Student: What surface does the binder cover on this target, a VapC family toxin from Cytophagales? The binder is a nanobody, and these are the sequences.

Target: MAAGYLSDTNTLIDYLSEKYPTQALEWLDGIYETEAAISVINQIEALGFNFENPEEEQKCLQFVDASVIYPLDDEVVSRTIQLRKQVKIKLPDAIVAATALVHDLQLISRNTADFNKISGLVVINPYELPQS

Starting nanobody: QVQLQESGGGLEQAGDSLRLSCAASGLTRSTYEMGWFRQAPGKEREFVAYIRIRDGTTYYTNSVKGRFTISRDNAKNTVYLQMNSLKPEDTAVYYCARSRLGGTLTSVGSVPYWGQGTQVTVSS

Structure prediction before any mutation:
Amino acid sequence: MAAGYLSDTNTLIDYLSEKYPTQALEWLDGIYETEAAISVINQIEALGFNFENPEEEQKCLQFVDASVIYPLDDEVVSRTIQLRKQVKIKLPDAIVAATALVHDLQLISRNTADFNKISGLVVINPYELPQS
Amino acid sequence: QVQLQESGGGLEQAGDSLRLSCAASGLTRSTYEMGWFRQAPGKEREFVAYIRIRDGTTYYTNSVKGRFTISRDNAKNTVYLQMNSLKPEDTAVYYCARSRLGGTLTSVGSVPYWGQGTQVTVSS
């Protein structure tokens, strides 16, 4: 397969709450039928939230359970260190970016400002897809 | 690509029974719901029943409770709708539906995957 996708925590939340426009939801539907992939950081952020609605928590658990979860392994650690020397970036975001770079993945995220300064990282914001 | 194929529709008399099937293909996951919607002539498509594939939880619209039963055969990626005590108002095209990953089947607008539909006609 060519390059795959990595979703950040906000993408997971926005998808499950159906906040995206219809075309973006359908685009994500296709991606996630092939593979839903997240970093261990995203797993922690998504499941570490105190849900008021048990149904929303169940949706999140089901999504994470179905996902490929990329670990914070030695290769990702090494790349995270390099990124933090090159750009000012918060540690969780650096780990997510490093995960995408190490595994040749395109990052799906609405928070493009911090990620756009990272050379070689392709970031796609589902809110900004062409509407047809 | 997810594909859903309904079967089992037909012509029945009021009071009779009919069993619909929906076979899913292109699936590798178990974290979704499957179910049935129906569309009567001149009316909007409406929810009938769903089943959560992972744990078997079911939900039914009020007009079919006690008469219709949804079930699953996960080995075959198939859900069934057993339709008992049929009434003329059950006449519709019945559509199989599947939810998003992690989603639920509560409204037409939230459904990403539909079958082609199977006609059920109930004469008085």

Tutor: A mostly helical patch, where the target's acidic Glu18, Asp29, Glu33 and Asp65 lie near its hydrophobic Tyr15, Phe63 and Ala66. Numbering is sequential along each chain, without antibody conventions. Structures and outcomes alike come from computer prediction, with no lab measurement. Each variant is compared with the parent sequence, the best so far, and replaces it only by improving on it.

Student: True or false: L101Y with G102H strengthens predicted binding.

Tutor: False; it gets far weaker. In CDR3, the binder's Leu101 rests against the target's Phe63 and Ala66, while its Gly102 grazes Leu16, Lys59 and Gln62. The variant has no reliable placement. Rings may be too bulky here, though either mutation could be responsible.

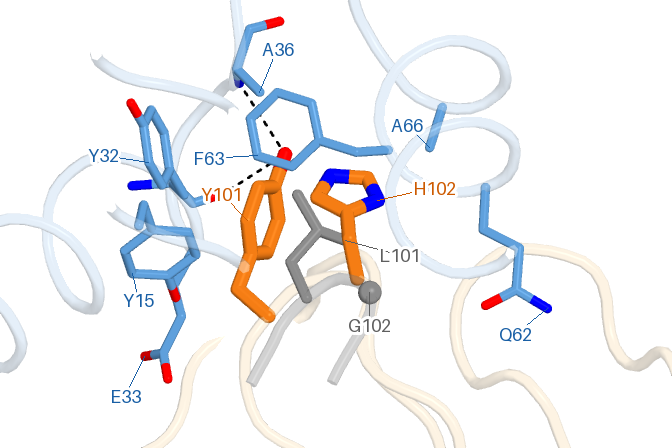
L101Y and G102H near the target's Tyr32, Phe63 and Ala66, with old side chains gray, new ones orange and target residues blue. Only one of the repeated predictions is pictured each time, with dashes for its possible hydrogen bonds; some don't hold up in repeat predictions, and the text doesn't count them.

Student: Does the R100Y, G102A variant retain less predicted affinity than the parent sequence?

Tutor: Yes, far less. The binder's Arg100, in CDR3, lies against the target's Tyr15 and Leu25 and forms salt bridges with Glu18 and Asp29. Tyrosine cannot supply that charge, and alanine may crowd the glycine's spot. No dependable complex emerges.

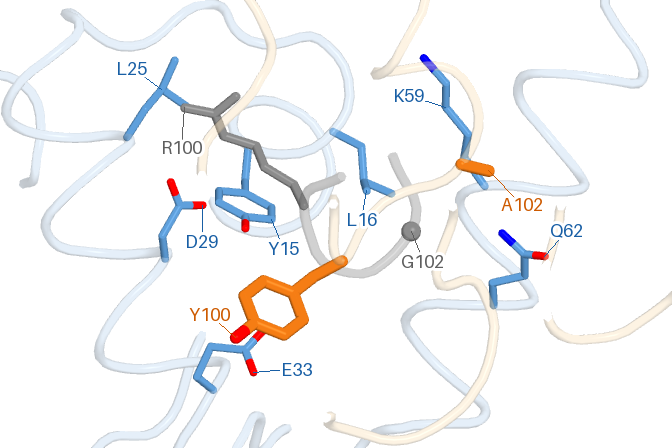
R100Y and G102A, overlaid on the parent's pose, near the target's Tyr15, Leu16 and Asp29.

Student: Is the L27Y, S110G variant predicted to bind more tightly?

Tutor: No, about as tightly. In CDR1, Tyr27 skims the target's Glu33, where leucine had no steady contact. In CDR3, losing Ser110 removes a hydrogen bond to the target's Glu18, while the binder's Tyr113 gains one to Glu33. These may offset each other.

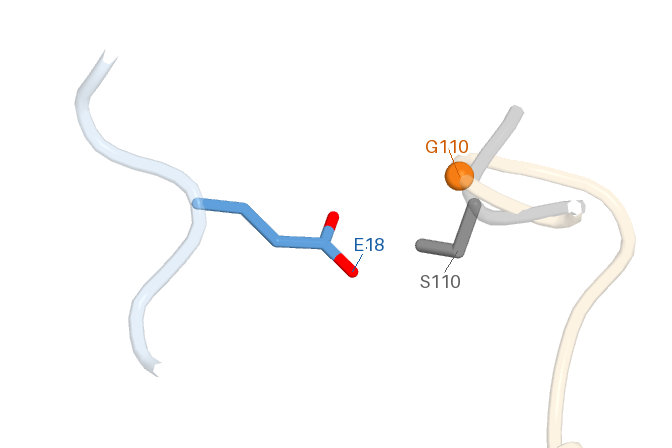
S110G beside the target's Glu18.

Student: True or false: G26K with R29H strengthens modelled binding.

Tutor: False; it is essentially unchanged. Both sit in CDR1. Lys26 loses glycine's faint contact with the target's Glu33. The binder's Arg29 hydrogen-bonds to the backbone of the target's Tyr32 and Ala66; histidine keeps the bond to Tyr32 and leans on Ala66, so it seems an adequate substitute.

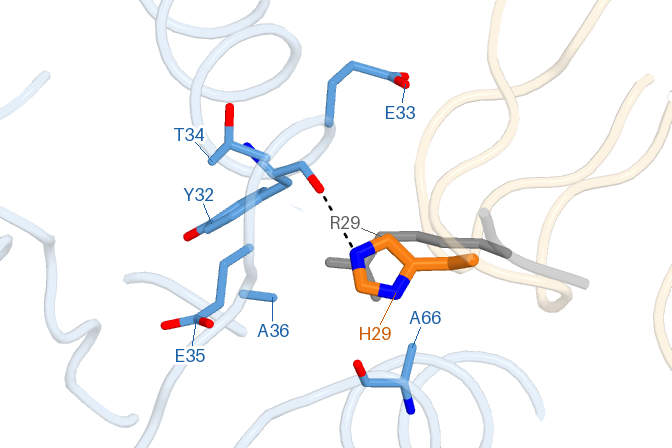
R29H near the target's Tyr32 and Ala66.

Student: Does L27M with R54Q leave less predicted affinity?

Tutor: No, about the same. Met27 only brushes the target's Glu33. In CDR2, the binder's Arg54 gives up a salt bridge with the target's Asp65, and glutamine just grazes Asp65 and Gln62. That bridge appears dispensable in this parent.

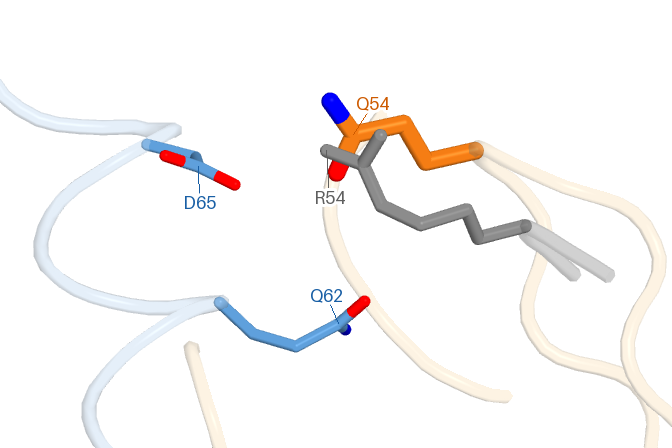
R54Q beside the target's Gln62 and Asp65.

Student: Is R98Y with G102L expected to bind more tightly?

Tutor: No, far less tightly. The binder's Arg98, in CDR3, forms a salt bridge with the target's Glu33, which tyrosine cannot replace. Leucine also adds bulk where glycine sits close to the target. Either could explain why the variant finds no convincing position.

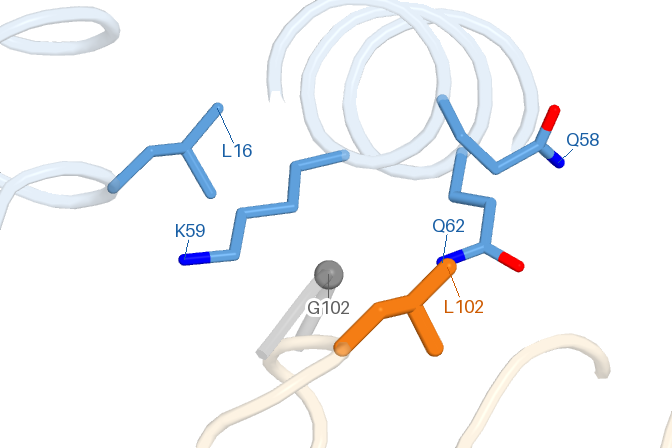
G102L, overlaid on the parent's pose, near the target's Leu16, Lys59 and Gln62.

Student: True or false: G26N with I53W strengthens predicted binding.

Tutor: True, it improves, and both mutations enter the parent sequence. In CDR2, Ile53 had no steady contact, but tryptophan spreads across the target's Gln62, Asp65 and Ala66. The binder's Tyr32 now engages the target's Tyr32 backbone and Glu33, and the binder's own Glu33 hydrogen-bonds to Gln62, which its Thr31 leaves. Asn26 makes no steady contact, so the broad ring is the likelier contributor, though it is not tested alone.

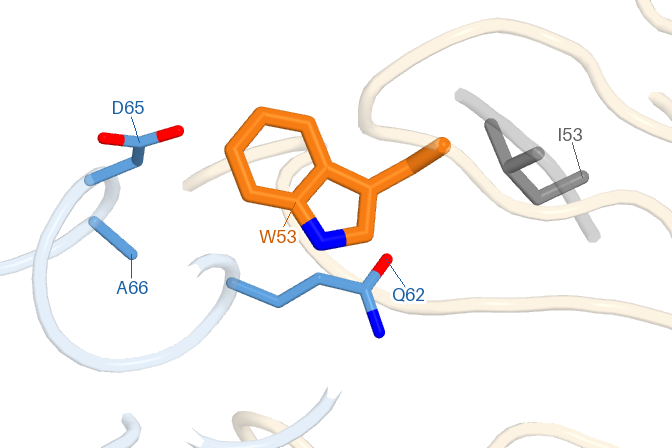
I53W beside the target's Gln62, Asp65 and Ala66.

Student: Does the E33D, T104S variant retain less predicted affinity?

Tutor: No, it holds more and becomes the parent sequence. In CDR1, the shorter Asp33 keeps the hydrogen bond to the target's Gln62. In CDR3, Ser104 drops threonine's contact with the target's Lys59, and the binder's Tyr32 comes off the target's Glu33. These contacts do not explain the gain.

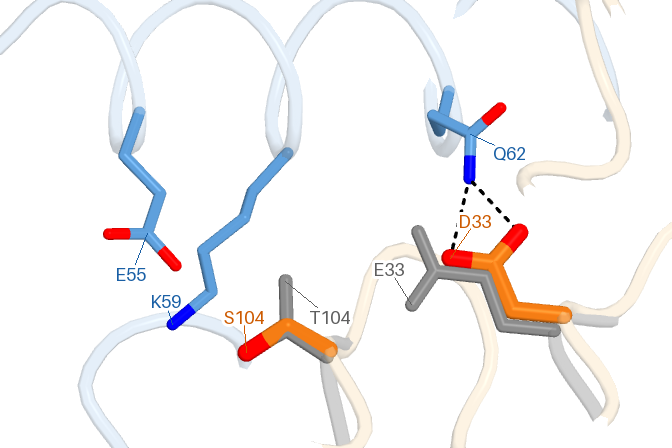
E33D and T104S near the target's Glu55, Lys59 and Gln62.

Student: Is T31I with R52Y predicted to bind more tightly?

Tutor: No, far less tightly. In CDR1, Ile31 touches the target's Ala66 as threonine did. In CDR2, Arg52 lies along the target's Gln58 and Gln62 and hydrogen-bonds to Gln58, whereas tyrosine keeps only Gln62. The binder's Asp33 loses its hydrogen bond and Trp53 leaves the target's Asp65, suggesting the disturbance spreads.

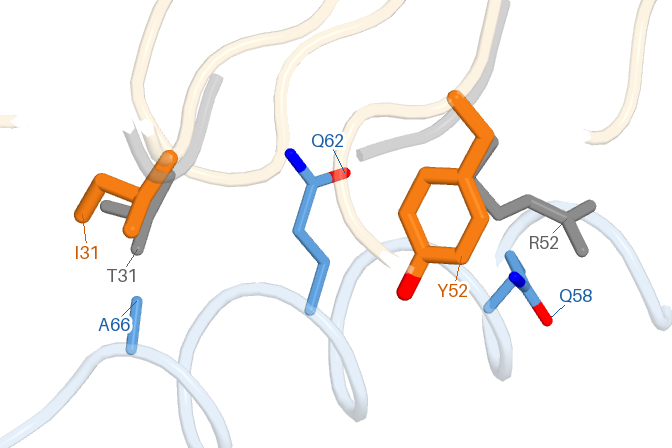
R52Y and T31I near the target's Gln58, Gln62 and Ala66.

Student: True or false: R52W with W53L strengthens computed binding.

Tutor: False; it gets far weaker. Trp52 meets the target's Glu55, Gln58 and Lys59 but lacks arginine's hydrogen bond. Leu53 hardly reaches Gln62, abandoning Asp65 and Ala66. New polar contacts, including a salt bridge from the binder's Asp33 to the target's Lys59, apparently cannot compensate.

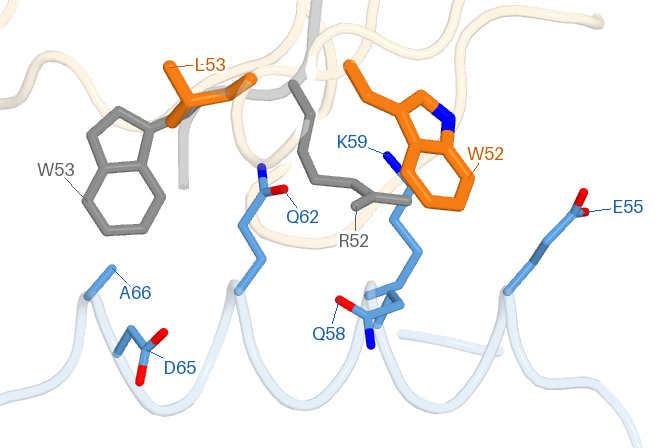
R52W and W53L near the target's Gln58, Lys59, Gln62 and Asp65.

Student: Does the R54W, R98S variant retain less predicted affinity?

Tutor: Yes, far less, and its placement is uncertain. In this parent, the binder's Arg54 lies against the target's Leu61 and Gln62 as well as pairing with Asp65. Replacing both arginines removes the charges facing the target's Asp65 and Glu33, plausibly too much for an acidic surface.

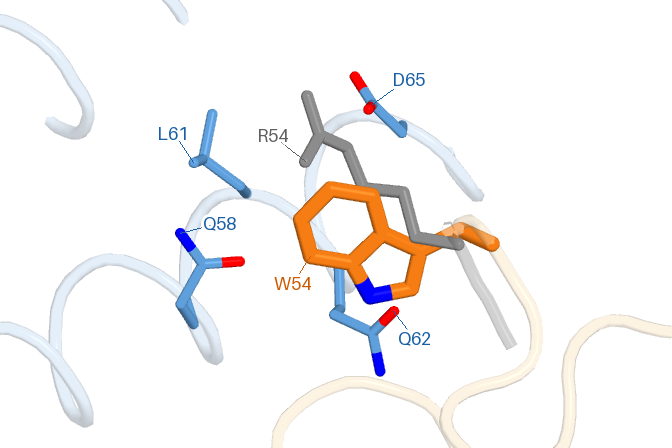
R54W, overlaid on the parent's pose, near the target's Leu61, Gln62 and Asp65.

Student: Is S104T with P112A expected to bind more tightly?

Tutor: No, less tightly. The restored Thr104 gains a hydrogen bond to the target's Glu55, while Ala112 loses proline's light touch on Asp29. The binder's Arg100 also leaves the target's Leu25, and its Ser110 stops bonding to Glu18. Proline may brace CDR3, or serine may simply suit position 104 better.

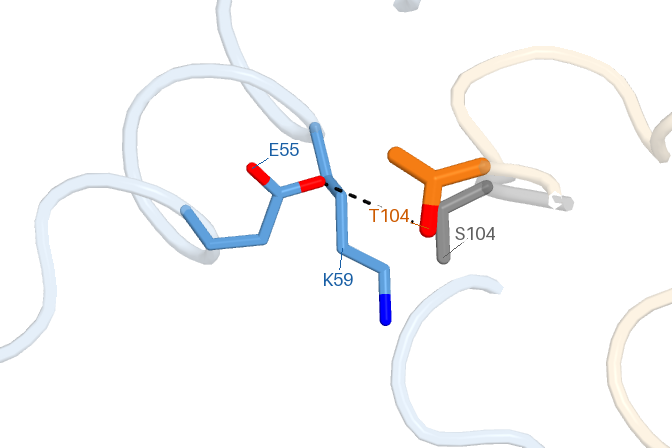
S104T near the target's Glu55 and Lys59.

Student: True or false: R54Y with S110F strengthens predicted binding.

Tutor: False; it gets far weaker. Tyr54 still touches the target's Gln62 and Asp65, but loses Leu61, the salt bridge and a backbone hydrogen bond to Gln62. Phe110 puts a nonpolar ring against the target's Glu18 in place of a hydrogen bond. Earlier replacements at both positions were tolerated, so ring bulk, or the changed parent, may matter more than the lost bonds alone.

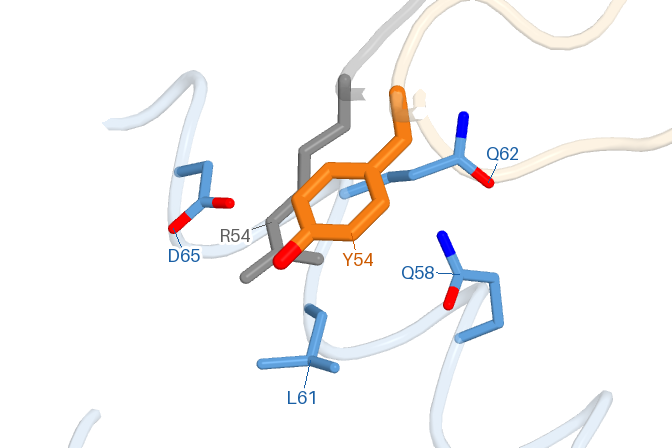
R54Y near the target's Leu61, Gln62 and Asp65.

Student: Does D33T with L101M leave less modelled affinity?

Tutor: Yes, far less, with no trustworthy binding arrangement. The binder's Asp33 hydrogen-bonds to the target's Gln62, and its Leu101 nestles against the target's Tyr32, Phe63 and Ala66. Threonine may not reach, or flexible methionine may fit less well than branched leucine.

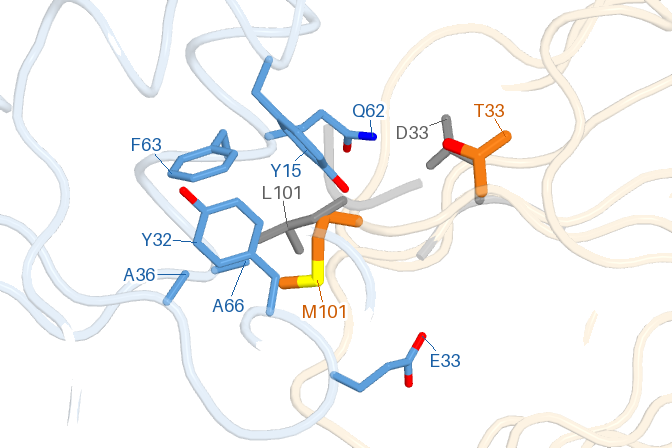
L101M and D33T, overlaid on the parent's pose, near the target's Tyr32, Gln62 and Phe63.

Student: Is R52F with W53A predicted to bind more tightly?

Tutor: No, far less tightly. Phe52 keeps the target's Gln62 but loses Gln58, and Ala53 leaves most of tryptophan's footprint bare. The binder's Arg54 also loses its backbone bond to Gln62, and its Arg29 the bond to Ala66. CDR2's hold on this helix seems to loosen.

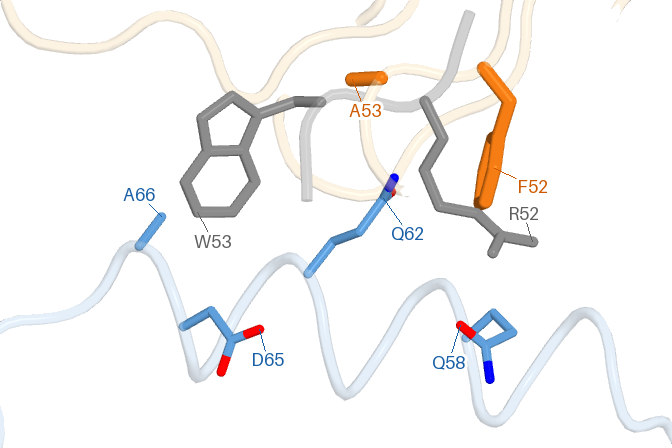
R52F and W53A near the target's Gln58, Gln62, Asp65 and Ala66.

Student: True or false: G102M with G103T strengthens predicted binding.

Tutor: False; it gets far weaker, and the complex cannot be placed reliably. Both CDR3 glycines pass close to the target's Leu16 and Lys59. Side chains may collide there or prevent a turn that glycine allows.

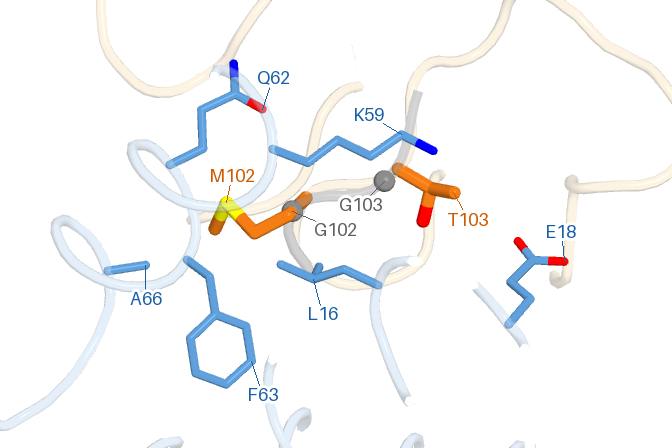
G102M and G103T near the target's Leu16, Lys59 and Phe63.

Student: Does the Y32R, R52H variant retain less predicted affinity?

Tutor: Yes, far less. The binder's Arg32 keeps the bond to the target's Tyr32 backbone and adds a salt bridge with Glu33. But His52 loses Gln58 and only grazes Gln62, while the binder's Arg29 shifts from the target's Tyr32 and Ala66 to Thr34 and Glu35. An extra charge pair seems unable to offset those changes.

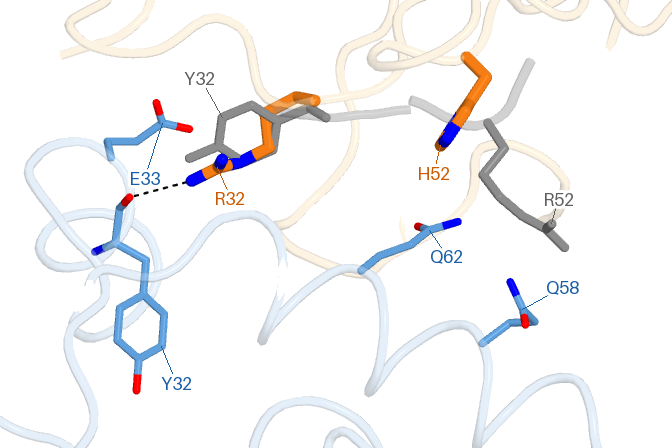
Y32R and R52H near the target's Tyr32, Glu33, Gln58 and Gln62.

Student: Is L27V with Y32F expected to bind more tightly?

Tutor: Yes, more tightly, and both mutations are kept. Val27 lightly touches the target's Glu33. Phe32 gives up the hydrogen bond to the target's Tyr32 backbone and rests against Glu33. The binder's Val2, in the framework, also meets Glu33, while its Arg29 gains a bond to that residue's backbone and contact with Glu35. CDR1 may settle more snugly, though neither mutation is isolated.

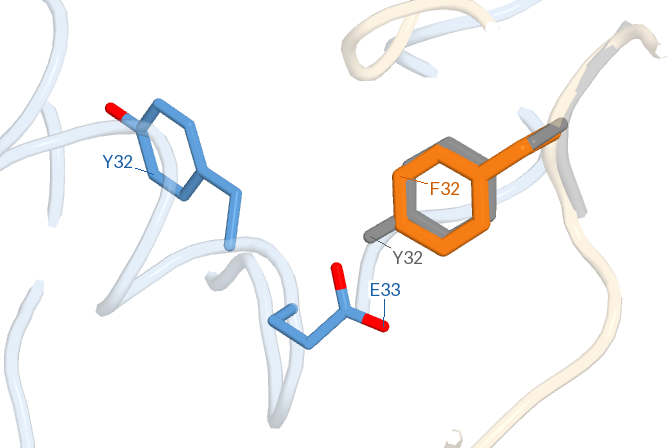
Y32F beside the target's Tyr32 and Glu33.

Student: Which design is best overall?

Tutor: That one, carrying G26N, L27V, Y32F, E33D, I53W and T104S. It is predicted to bind far better than the start, with a confidently modelled interface.

Final nanobody: QVQLQESGGGLEQAGDSLRLSCAASNVTRSTFDMGWFRQAPGKEREFVAYIRWRDGTTYYTNSVKGRFTISRDNAKNTVYLQMNSLKPEDTAVYYCARSRLGGSLTSVGSVPYWGQGTQVTVSS

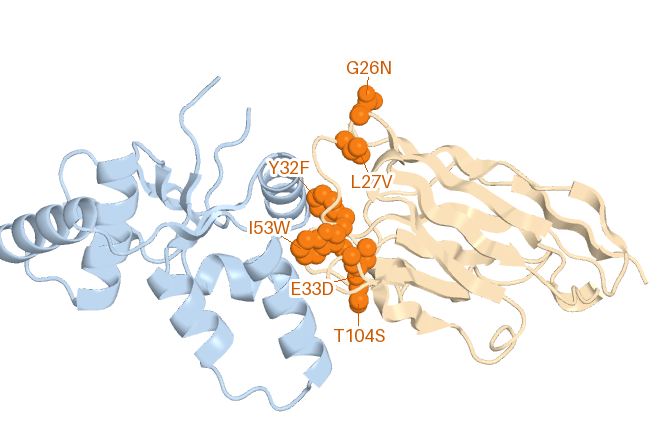
The final complex, with the target pale blue, the binder pale orange and side chains that differ from the start as orange spheres.

Student: What does this target want from a binder?

Tutor: The predictions favor arginines at binder positions 98 and 100, facing the target's Glu33, Glu18 and Asp29, and leucine at 101 against its Tyr32, Phe63 and Ala66. Along the target's helix from Gln58 to Ala66, they favor the binder's long polar Arg52, broad Trp53, short acidic Asp33 and Arg54, although glutamine at 54 was tolerated early on. Around the target's Tyr32 and Glu33, they favor a hydrogen-bond donor at binder position 29 and phenylalanine at 32, alongside Val27. Binder positions 26 and 27 appear permissive.

They disfavor replacing the binder's Gly102, putting rings at 52 or 54, and shrinking Trp53. Every variant changes two residues, so these preferences remain inferences, firmest where several different pairings agree.